Researcher: The site on this target, ribosomal RNA large subunit methyltransferase H from Weeksellaceae, mixes exposed aromatic and aliphatic side chains with acids and bases. How does a 90-residue minibinder cover the oily patches without stranding the charges beside them?

Target sequence: MRIKLLCVGKTDDPRLRELITYYTARLPRHWNFVLVEIPDIKAKQSADLTKKQEAKLLQQQIDSGDYNILLDENGREYTSRQFSEKMMHLQNASIKKINFLIGGAYGFSEEMYRLAQEKISLSKMTFTHQMVRLFLIEQLYRADQILQGKPYHND

Starting binder: MNLFVRLIERFGDDPSAFLHAFEKVAVELAEEFAAANGGSMTPEVKEKLAREGFPEFLRRLREDGFDVDSPEVQRAIFALFEFFIEQLKN

A model of the two together, with the target as the first chain:
């Protein structure tokens, strides 16, 4: 089962990039994890047009049959154990590719909500979309530890 | 290698455990400070959290079993704490 994280905009804080690199390198090799950062749209234009352009760029990275999960503040919250069980369930359902998606400053277009199979939320507090990248990667690391039967700290 | 990665590695055998505890306690304190200060994380509330929240933050990390008594470690933790607060949206 392969995993991709699709994001809008670069991770531009070097402190955050190093933490992301640190945890990415520790993910299991069989996930073939890839972080893809599409370009920010810098045009002075409506939020709706920006979101539609972002959706087109995101969709270029998505294949037919991929399982798409949006990170969205209104999504389902998971404990680390529940998230590990989710990952195991997707693997047992023969899902070949999972895309986790983090939107830009304006969020997701309607097209992206229609494309997605699920929405998840990682925190009750709202963080920058760049910080959410680190949270997701660390949660993936923790889920793999749980699936291997290794000790883990509380949810 | 930056200060944050060095801090994570200092807690050695499970670097995920420290960052996880860090994230959990930071979010808990942020929620408490927001609730006590009008319900949102304004720049003013973020500054108050950074100034006044750190002693309690250290205490909770210590309760979770992390040896955070060294002044050098506390300085690195404070830098990461400030970074975490910077990443909170209003």
């Amino acid at each position: 089962m392969r995993i991709k994280l699709l994001c809008v905009g670069k991770t531009d804080d070097p402190r955050l990039r190093e933490l992301i690199t640190y945890y990415t390198a520790r993910l299991p090799r069989h996930w073939n994890f890839v972080l893809v950062e599409i370009p920010d749209i810098k045009a002075k234009q409506s939020a709706d047009l920006t979101k539609k352009q972002e959706a087109k760029l995101l969709q270029q990275q998505i294949d037919s049959g991929d399982y798409n999960i949006l990170l969205d503040e209104n999504g389902r919250e998971y404990t680390s154990r529940q998230f590990s069980e989710k990952m195991m369930h997707l693997q047992n359902a023969s899902i070949k590719k999972i895309n986790f998606l983090i939107g830009g400053a304006y969020g997701f277009s309607e097209e992206m909500y229609r494309l997605a199979q699920e929405k998840i939320s990682l925190s009750k507090m709202t963080f920058t979309h760049q910080m959410v990248r680190l949270f997701l990667i660390e949660q993936l690391y923790r889920a793999d530890q749980i699936l291997q039967g290794k000790p883990y700290h509380n949810d | 290698m930056n200060l944050f990665v060095r801090l994570i590695e200092r807690f050695g055998d499970d670097p995920s455990a420290f960052l996880h505890a860090f994230e959990k306690v930071a979010v808990e304190l942020a929620e408490e400070f927001a609730a006590a200060n009008g319900g949102s994380m304004t720049p003013e509330v973020k500054e108050k959290l950074a100034r006044e929240g750190f002693p309690e933050f250290l205490r909770r990390l210590r309760e979770d079993g992390f040896d955070v008594d060294s002044p050098e470690v506390q300085r690195a933790i404070f830098a990461l704490f400030e970074f975490f607060i910077e990443q909170l949206k209003n």

Modeller: All the structures and binding outcomes here are predictions, with no laboratory measurement behind them. In the starting model, the binder's first helix lies along target L19 and Y22. Its second helix runs from target Y23 past F135 to M125, and its fourth helix and tail meet target R15 and the stretch from M125 to M131.

Researcher: What does E9→D/D14→Y/E86→D do to the binder?

Modeller: Binder E9 rests against target Y22, D14 grazes target Y141, P151 and H153, and E86 forms a salt bridge with target R15. The candidate is a poorer predicted binder than the start. D9 hydrogen bonds to Y22 and Y14 meets target P151 and Y152, but D86 loses the salt bridge. The shorter acid may not reach R15, though the changes cannot be judged separately.

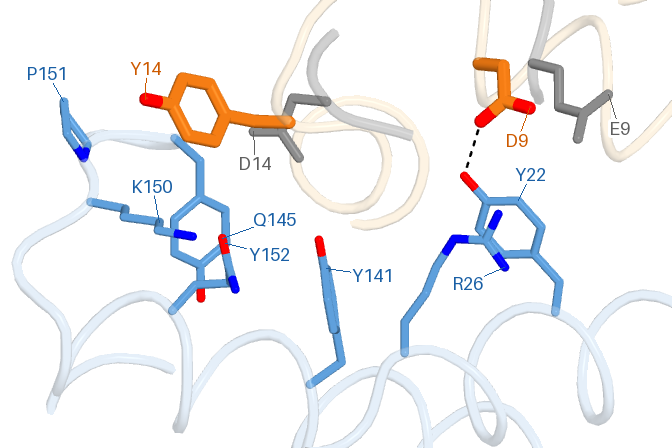
D14→Y and E9→D near target Y22, P151 and Y152, with old side chains gray, new ones orange and target residues blue. In every panel, a dashed line is a polar contact in that particular model; the discussion ignores those that don't recur across predictions.

Researcher: What about L19→Q/E31→H/F83→Y?

Modeller: Binder L19 contacts target Y23 and L134, E31 lies against target K124 and M125, and F83 covers target D13, R15 and L16. The predicted effect is negative. Q19 trades L134 for target E138, H31 loses K124, and Y83 gains a hydrogen bond to D13 while leaving L16. Giving up contact with those leucines plausibly costs more than the new polar interaction returns.

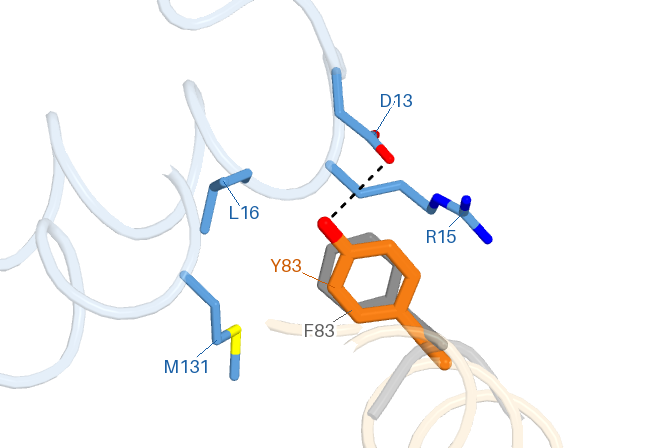
F83→Y beside target D13, R15, L16 and M131.

Researcher: And I8→F alone?

Modeller: Binder I8, in the first helix, only brushes target L19, Y22 and Y23. The change is computed to be unfavorable. F8 does settle against Y22, but binder V5 loses that residue, and binder N2 loses hydrogen bonds to target R15 and E18. The ring probably displaces its neighbors from a surface they already use.

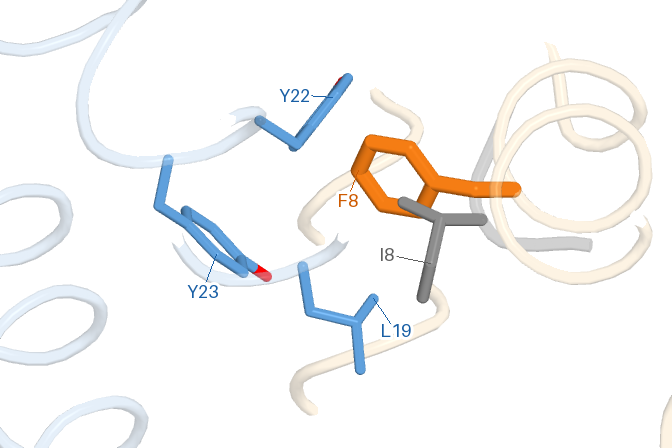
I8→F with target L19, Y22 and Y23.

Researcher: How does D14→K/E23→D/Q87→R fare?

Modeller: Binder D14 is peripheral, while E23 touches target F135 and sits near the like charge of target E138. Q87 hydrogen bonds to target T128, including backbone to backbone, and contacts target M131. The combination is strongly disfavored by the calculation. The binder can no longer be placed reliably, so there are no new contacts to explain the result.

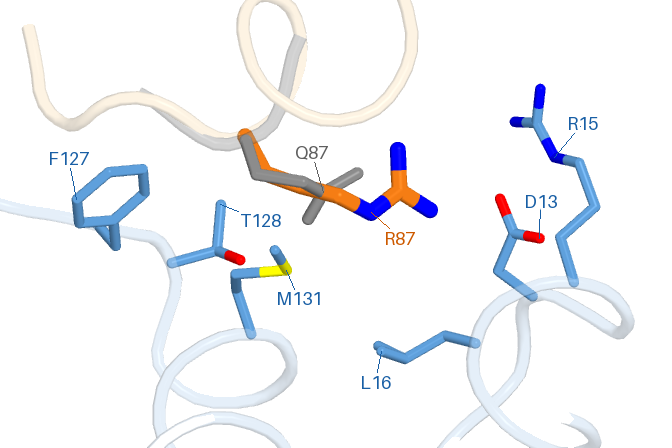
Q87→R, overlaid on the earlier design's pose, near target F127, T128 and M131.

Researcher: What happens with L19→A/A30→D/F84→Y?

Modeller: All three binder residues make largely nonpolar contacts: L19 with target Y23 and L134, A30 with target M125, and F84 with target F127, M131 and F135. This is predicted to destabilize the complex severely, and its arrangement becomes uncertain. Shrinking one side chain while bringing a charge and a hydroxyl to oily surfaces could be responsible, but no single change can be blamed.

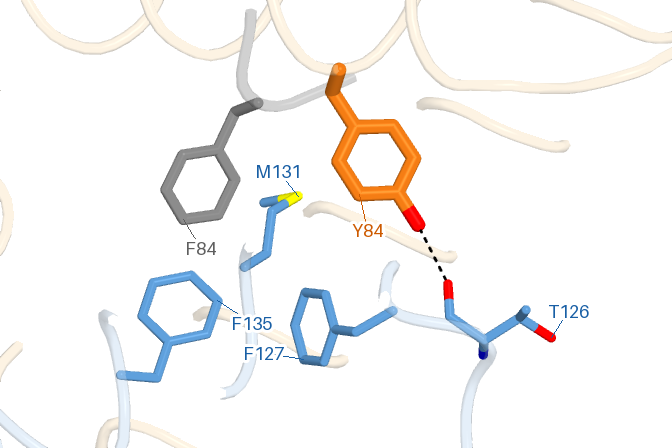
F84→Y with target F127, M131 and F135.

Researcher: What does K24→Y do?

Modeller: Binder K24, on the second helix, has no lasting contact with the target. The predicted effect is neutral. Y24 reaches target D155, while binder S16 loses its hydrogen bond to target E138. An extra contact at the rim appears to count for little.

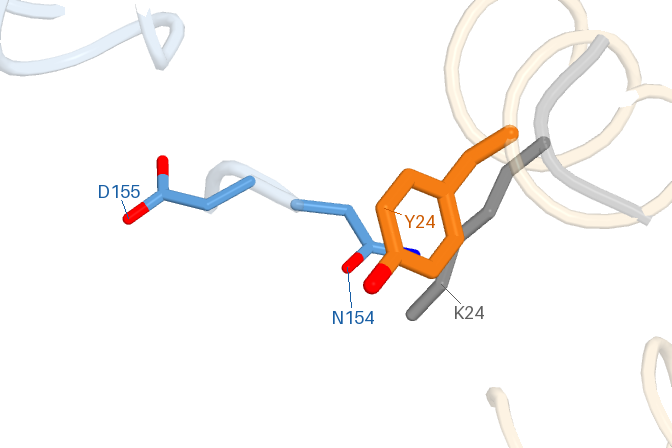
K24→Y near target N154 and D155.

Researcher: And M41→K?

Modeller: Binder M41 reaches from a loop to target M125. The calculation neither favors nor disfavors the change. K41 lets go of M125, as do binder A30 and E31, which suggests that this edge of the interface is forgiving.

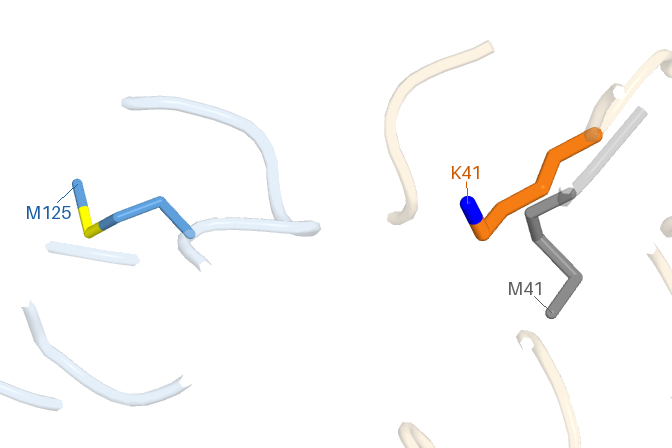
M41→K beside target M125.

Researcher: How about L88→F?

Modeller: Binder L88, in the tail, lies against target M125 and F127. The candidate is about as good a predicted binder as the start. F88 touches the same residues, so the larger ring seems to find no useful new surface. The starting design remains the running best.

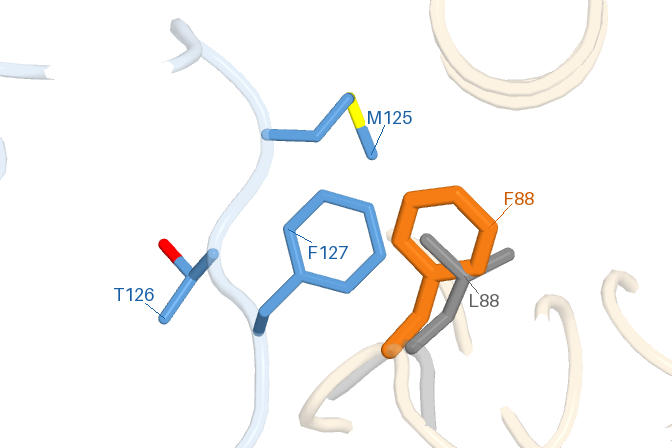
L88→F with target M125, T126 and F127.

Researcher: What comes of V5→I/A17→E/L19→F?

Modeller: Binder V5 contacts target E18, L19 and Y22, A17 skims target H153, and the binder's L19 meets target Y23 and L134. The set is computed to be highly favorable and becomes the running best, with all three changes carried forward. F19 spans target L134, F135 and E138, and binder P15 now nestles against target Y23 and Y141. I5 keeps only Y22, and E17 has no stable partner. A phenyl ring filling this mostly hydrophobic patch is the likeliest explanation, although that change is not isolated.

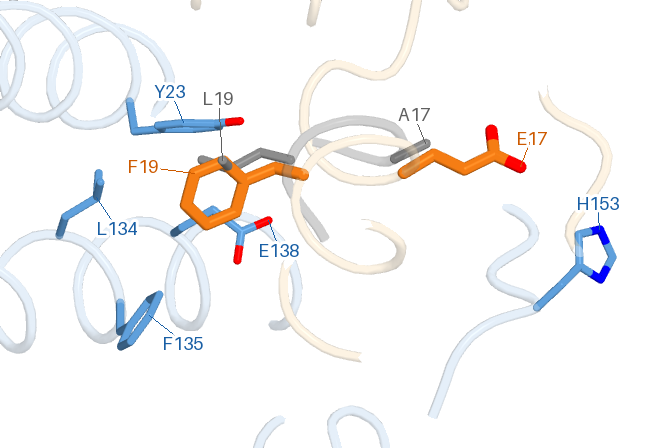
L19→F and A17→E with target Y23, L134, F135, E138 and H153.

Researcher: On that background, what about F4→Y/F81→Y/F84→M?

Modeller: Binder F4 rests on target R15 and L19, F81 makes no consistent target contact, and F84 sits among target F127, M131 and F135. The candidate is disfavored by the calculation. Y4 and M84 keep the same partners and Y81 still has none, so the contacts leave the decline unexplained. A flexible methionine may fit between the target's rings less well, or the added hydroxyls may be poorly accommodated.

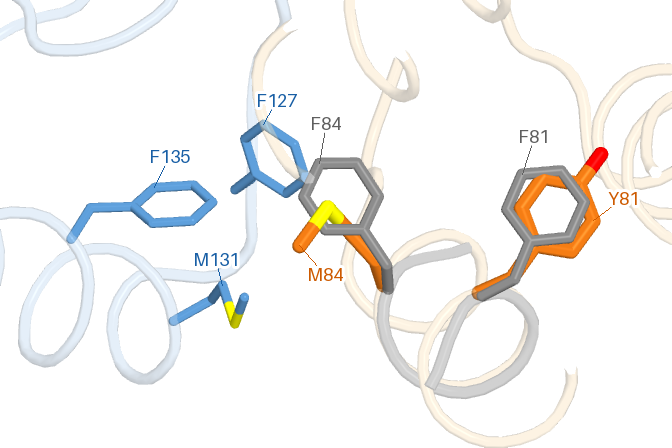
F84→M and F81→Y with target F127, M131 and F135.

Researcher: And P15→L/H20→W/V27→H?

Modeller: Binder P15 fits against target Y22, Y23 and Y141, and its backbone hydrogen bonds to Y23. H20 contacts target R142, and V27 meets target M125 and F127. The predicted effect is strongly negative, and no dependable binding arrangement emerges. Each replacement is larger, so crowding along the second helix is a reasonable guess.

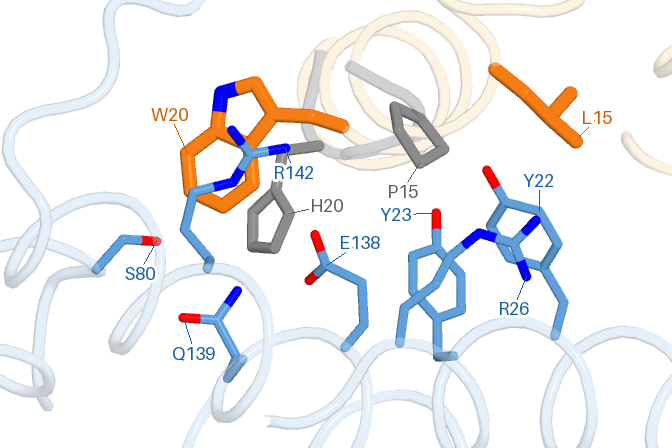
H20→W and P15→L near target Y22, Y23, E138 and R142.

Researcher: What does Q87→N do by itself?

Modeller: Binder Q87 has its hydrogen bonds to target T128 and its contact with target M131. The change is computed to be neutral. N87 preserves these interactions, so a shorter amide apparently serves just as well.

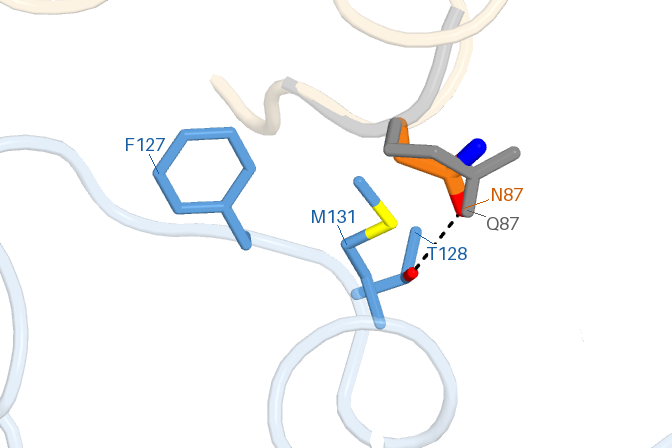
Q87→N beside target F127, T128 and M131.

Researcher: How does F19→V/K24→E/V27→I compare?

Modeller: Binder F19 covers target L134, F135 and E138, K24 is just within reach of target N154, and V27 touches target M125 and F127. This is a much poorer predicted binder than the running best. V19 retains only E138, E24 stays marginal, and I27 loses M125. Binder P15 and S16 also lose hydrogen bonds to the target. Valine probably leaves a hollow where the ring was. That fits the declines with glutamine and alanine at this position, though each comes with other changes.

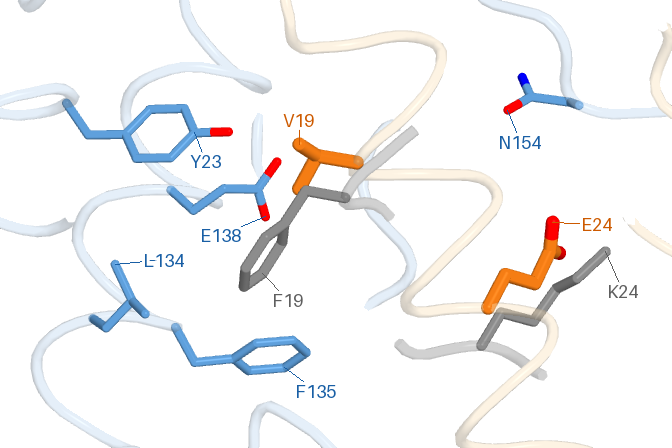
F19→V and K24→E with target L134, F135, E138 and N154.

Researcher: What about E23→K?

Modeller: Binder E23 lies against target F135, with its carboxylate close to that of target E138. The change is predicted to stabilize the complex and joins the running best. K23 keeps the F135 contact and hydrogen bonds to the backbone of target L122. Nearby, binder S16 switches its hydrogen bond from E138 to target R142, and binder E17 gains a salt bridge with R142 and contact with target Y152. Lysine likely relieves charge repulsion while its long carbon chain still covers the ring. The earlier aspartate would have kept the negative charge.

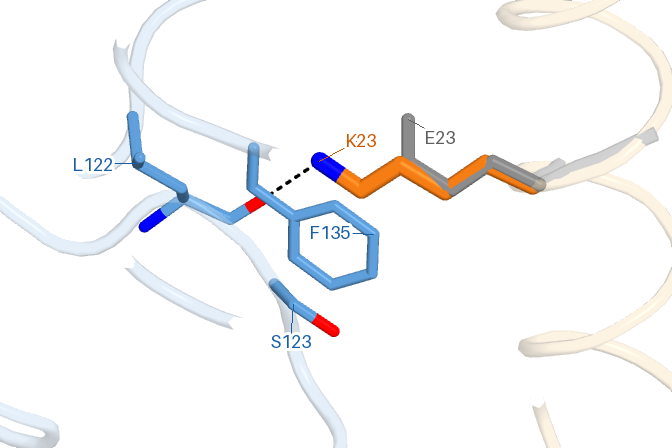
E23→K with target L122, S123 and F135.

Researcher: And Q87→M?

Modeller: Binder Q87 still engages target T128 through both backbone and side chain, and leans on target M131. Predicted binding is essentially unchanged. M87 gives up the side-chain hydrogen bond but keeps the backbone one and the M131 contact. Together with the asparagine result, this suggests that backbone pairing matters more than the amide.

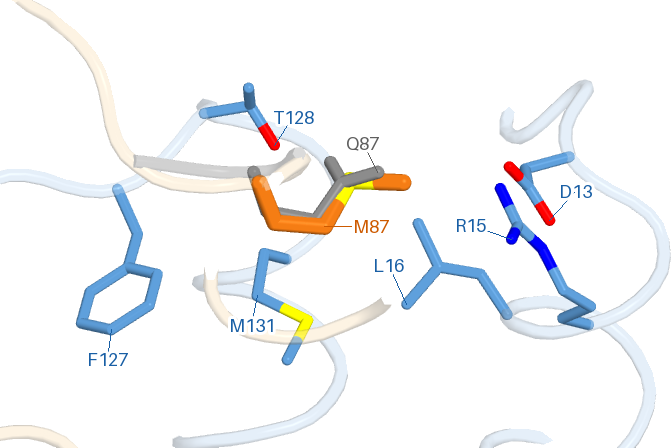
Q87→M near target F127, T128 and M131.

Researcher: What does L29→I/E47→R/F83→L do?

Modeller: Binder L29 and E47 make no persistent target contact, while F83 now touches target R15, L16 and M131. The calculation shows no clear preference, so the running best stands. I29 and R47 stay off the interface, and L83 keeps R15 and L16 but loses M131. Holding L16, which the earlier tyrosine does not, may be enough here.

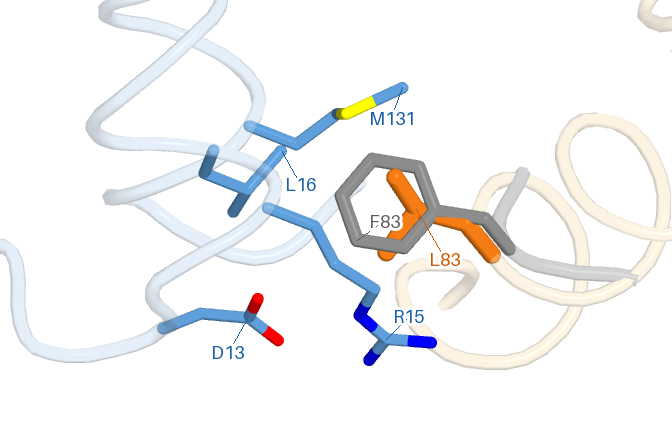
F83→L with target D13, R15, L16 and M131.

Researcher: Which design is best overall?

Modeller: The one carrying V5→I/A17→E/L19→F/E23→K. It is a far better predicted binder than the start, and its interface is modelled with confidence.

Final binder: MNLFIRLIERFGDDPSEFFHAFKKVAVELAEEFAAANGGSMTPEVKEKLAREGFPEFLRRLREDGFDVDSPEVQRAIFALFEFFIEQLKN

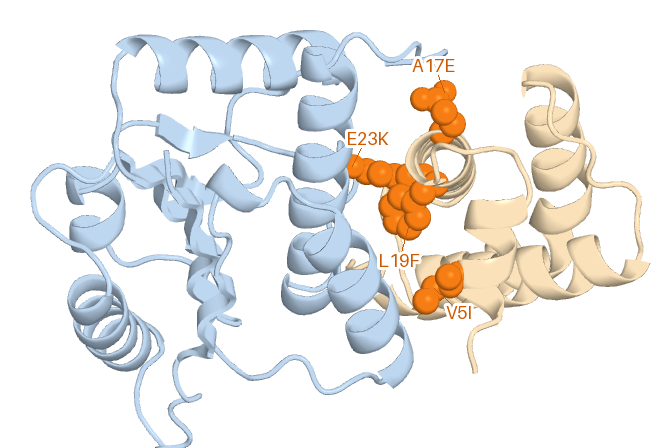
The whole final complex, with the target pale blue, the binder pale orange and side chains that differ from the start as orange spheres.

Researcher: So what does this target want from a binder?

Modeller: The predictions favor a well-filled hydrophobic center, with phenylalanine at binder position 19 against target L134 and F135, and binder F84 among target F127, M131 and F135. Compact binder residues flank it: P15 among the target's tyrosines and V27 by target M125 and F127. These preferences come from combined changes, so they are tentative. The clearest single gain is lysine at binder position 23, near target E138 and the backbone of L122.

Around that center, the favored model pairs binder E17 with target R142 and binder E86 with target R15, while the backbones of binder residues 87 and 89 bond to target T128 and T126. Binder positions 24, 41, 87 and 88 tolerate some variation, and leucine appears acceptable at 83. The predictions argue against glutamate at binder position 23 and phenylalanine at 8 and, less directly, against a small or polar residue at 19, a shortened acid at 86, or added bulk at 15, 20 and 27 together.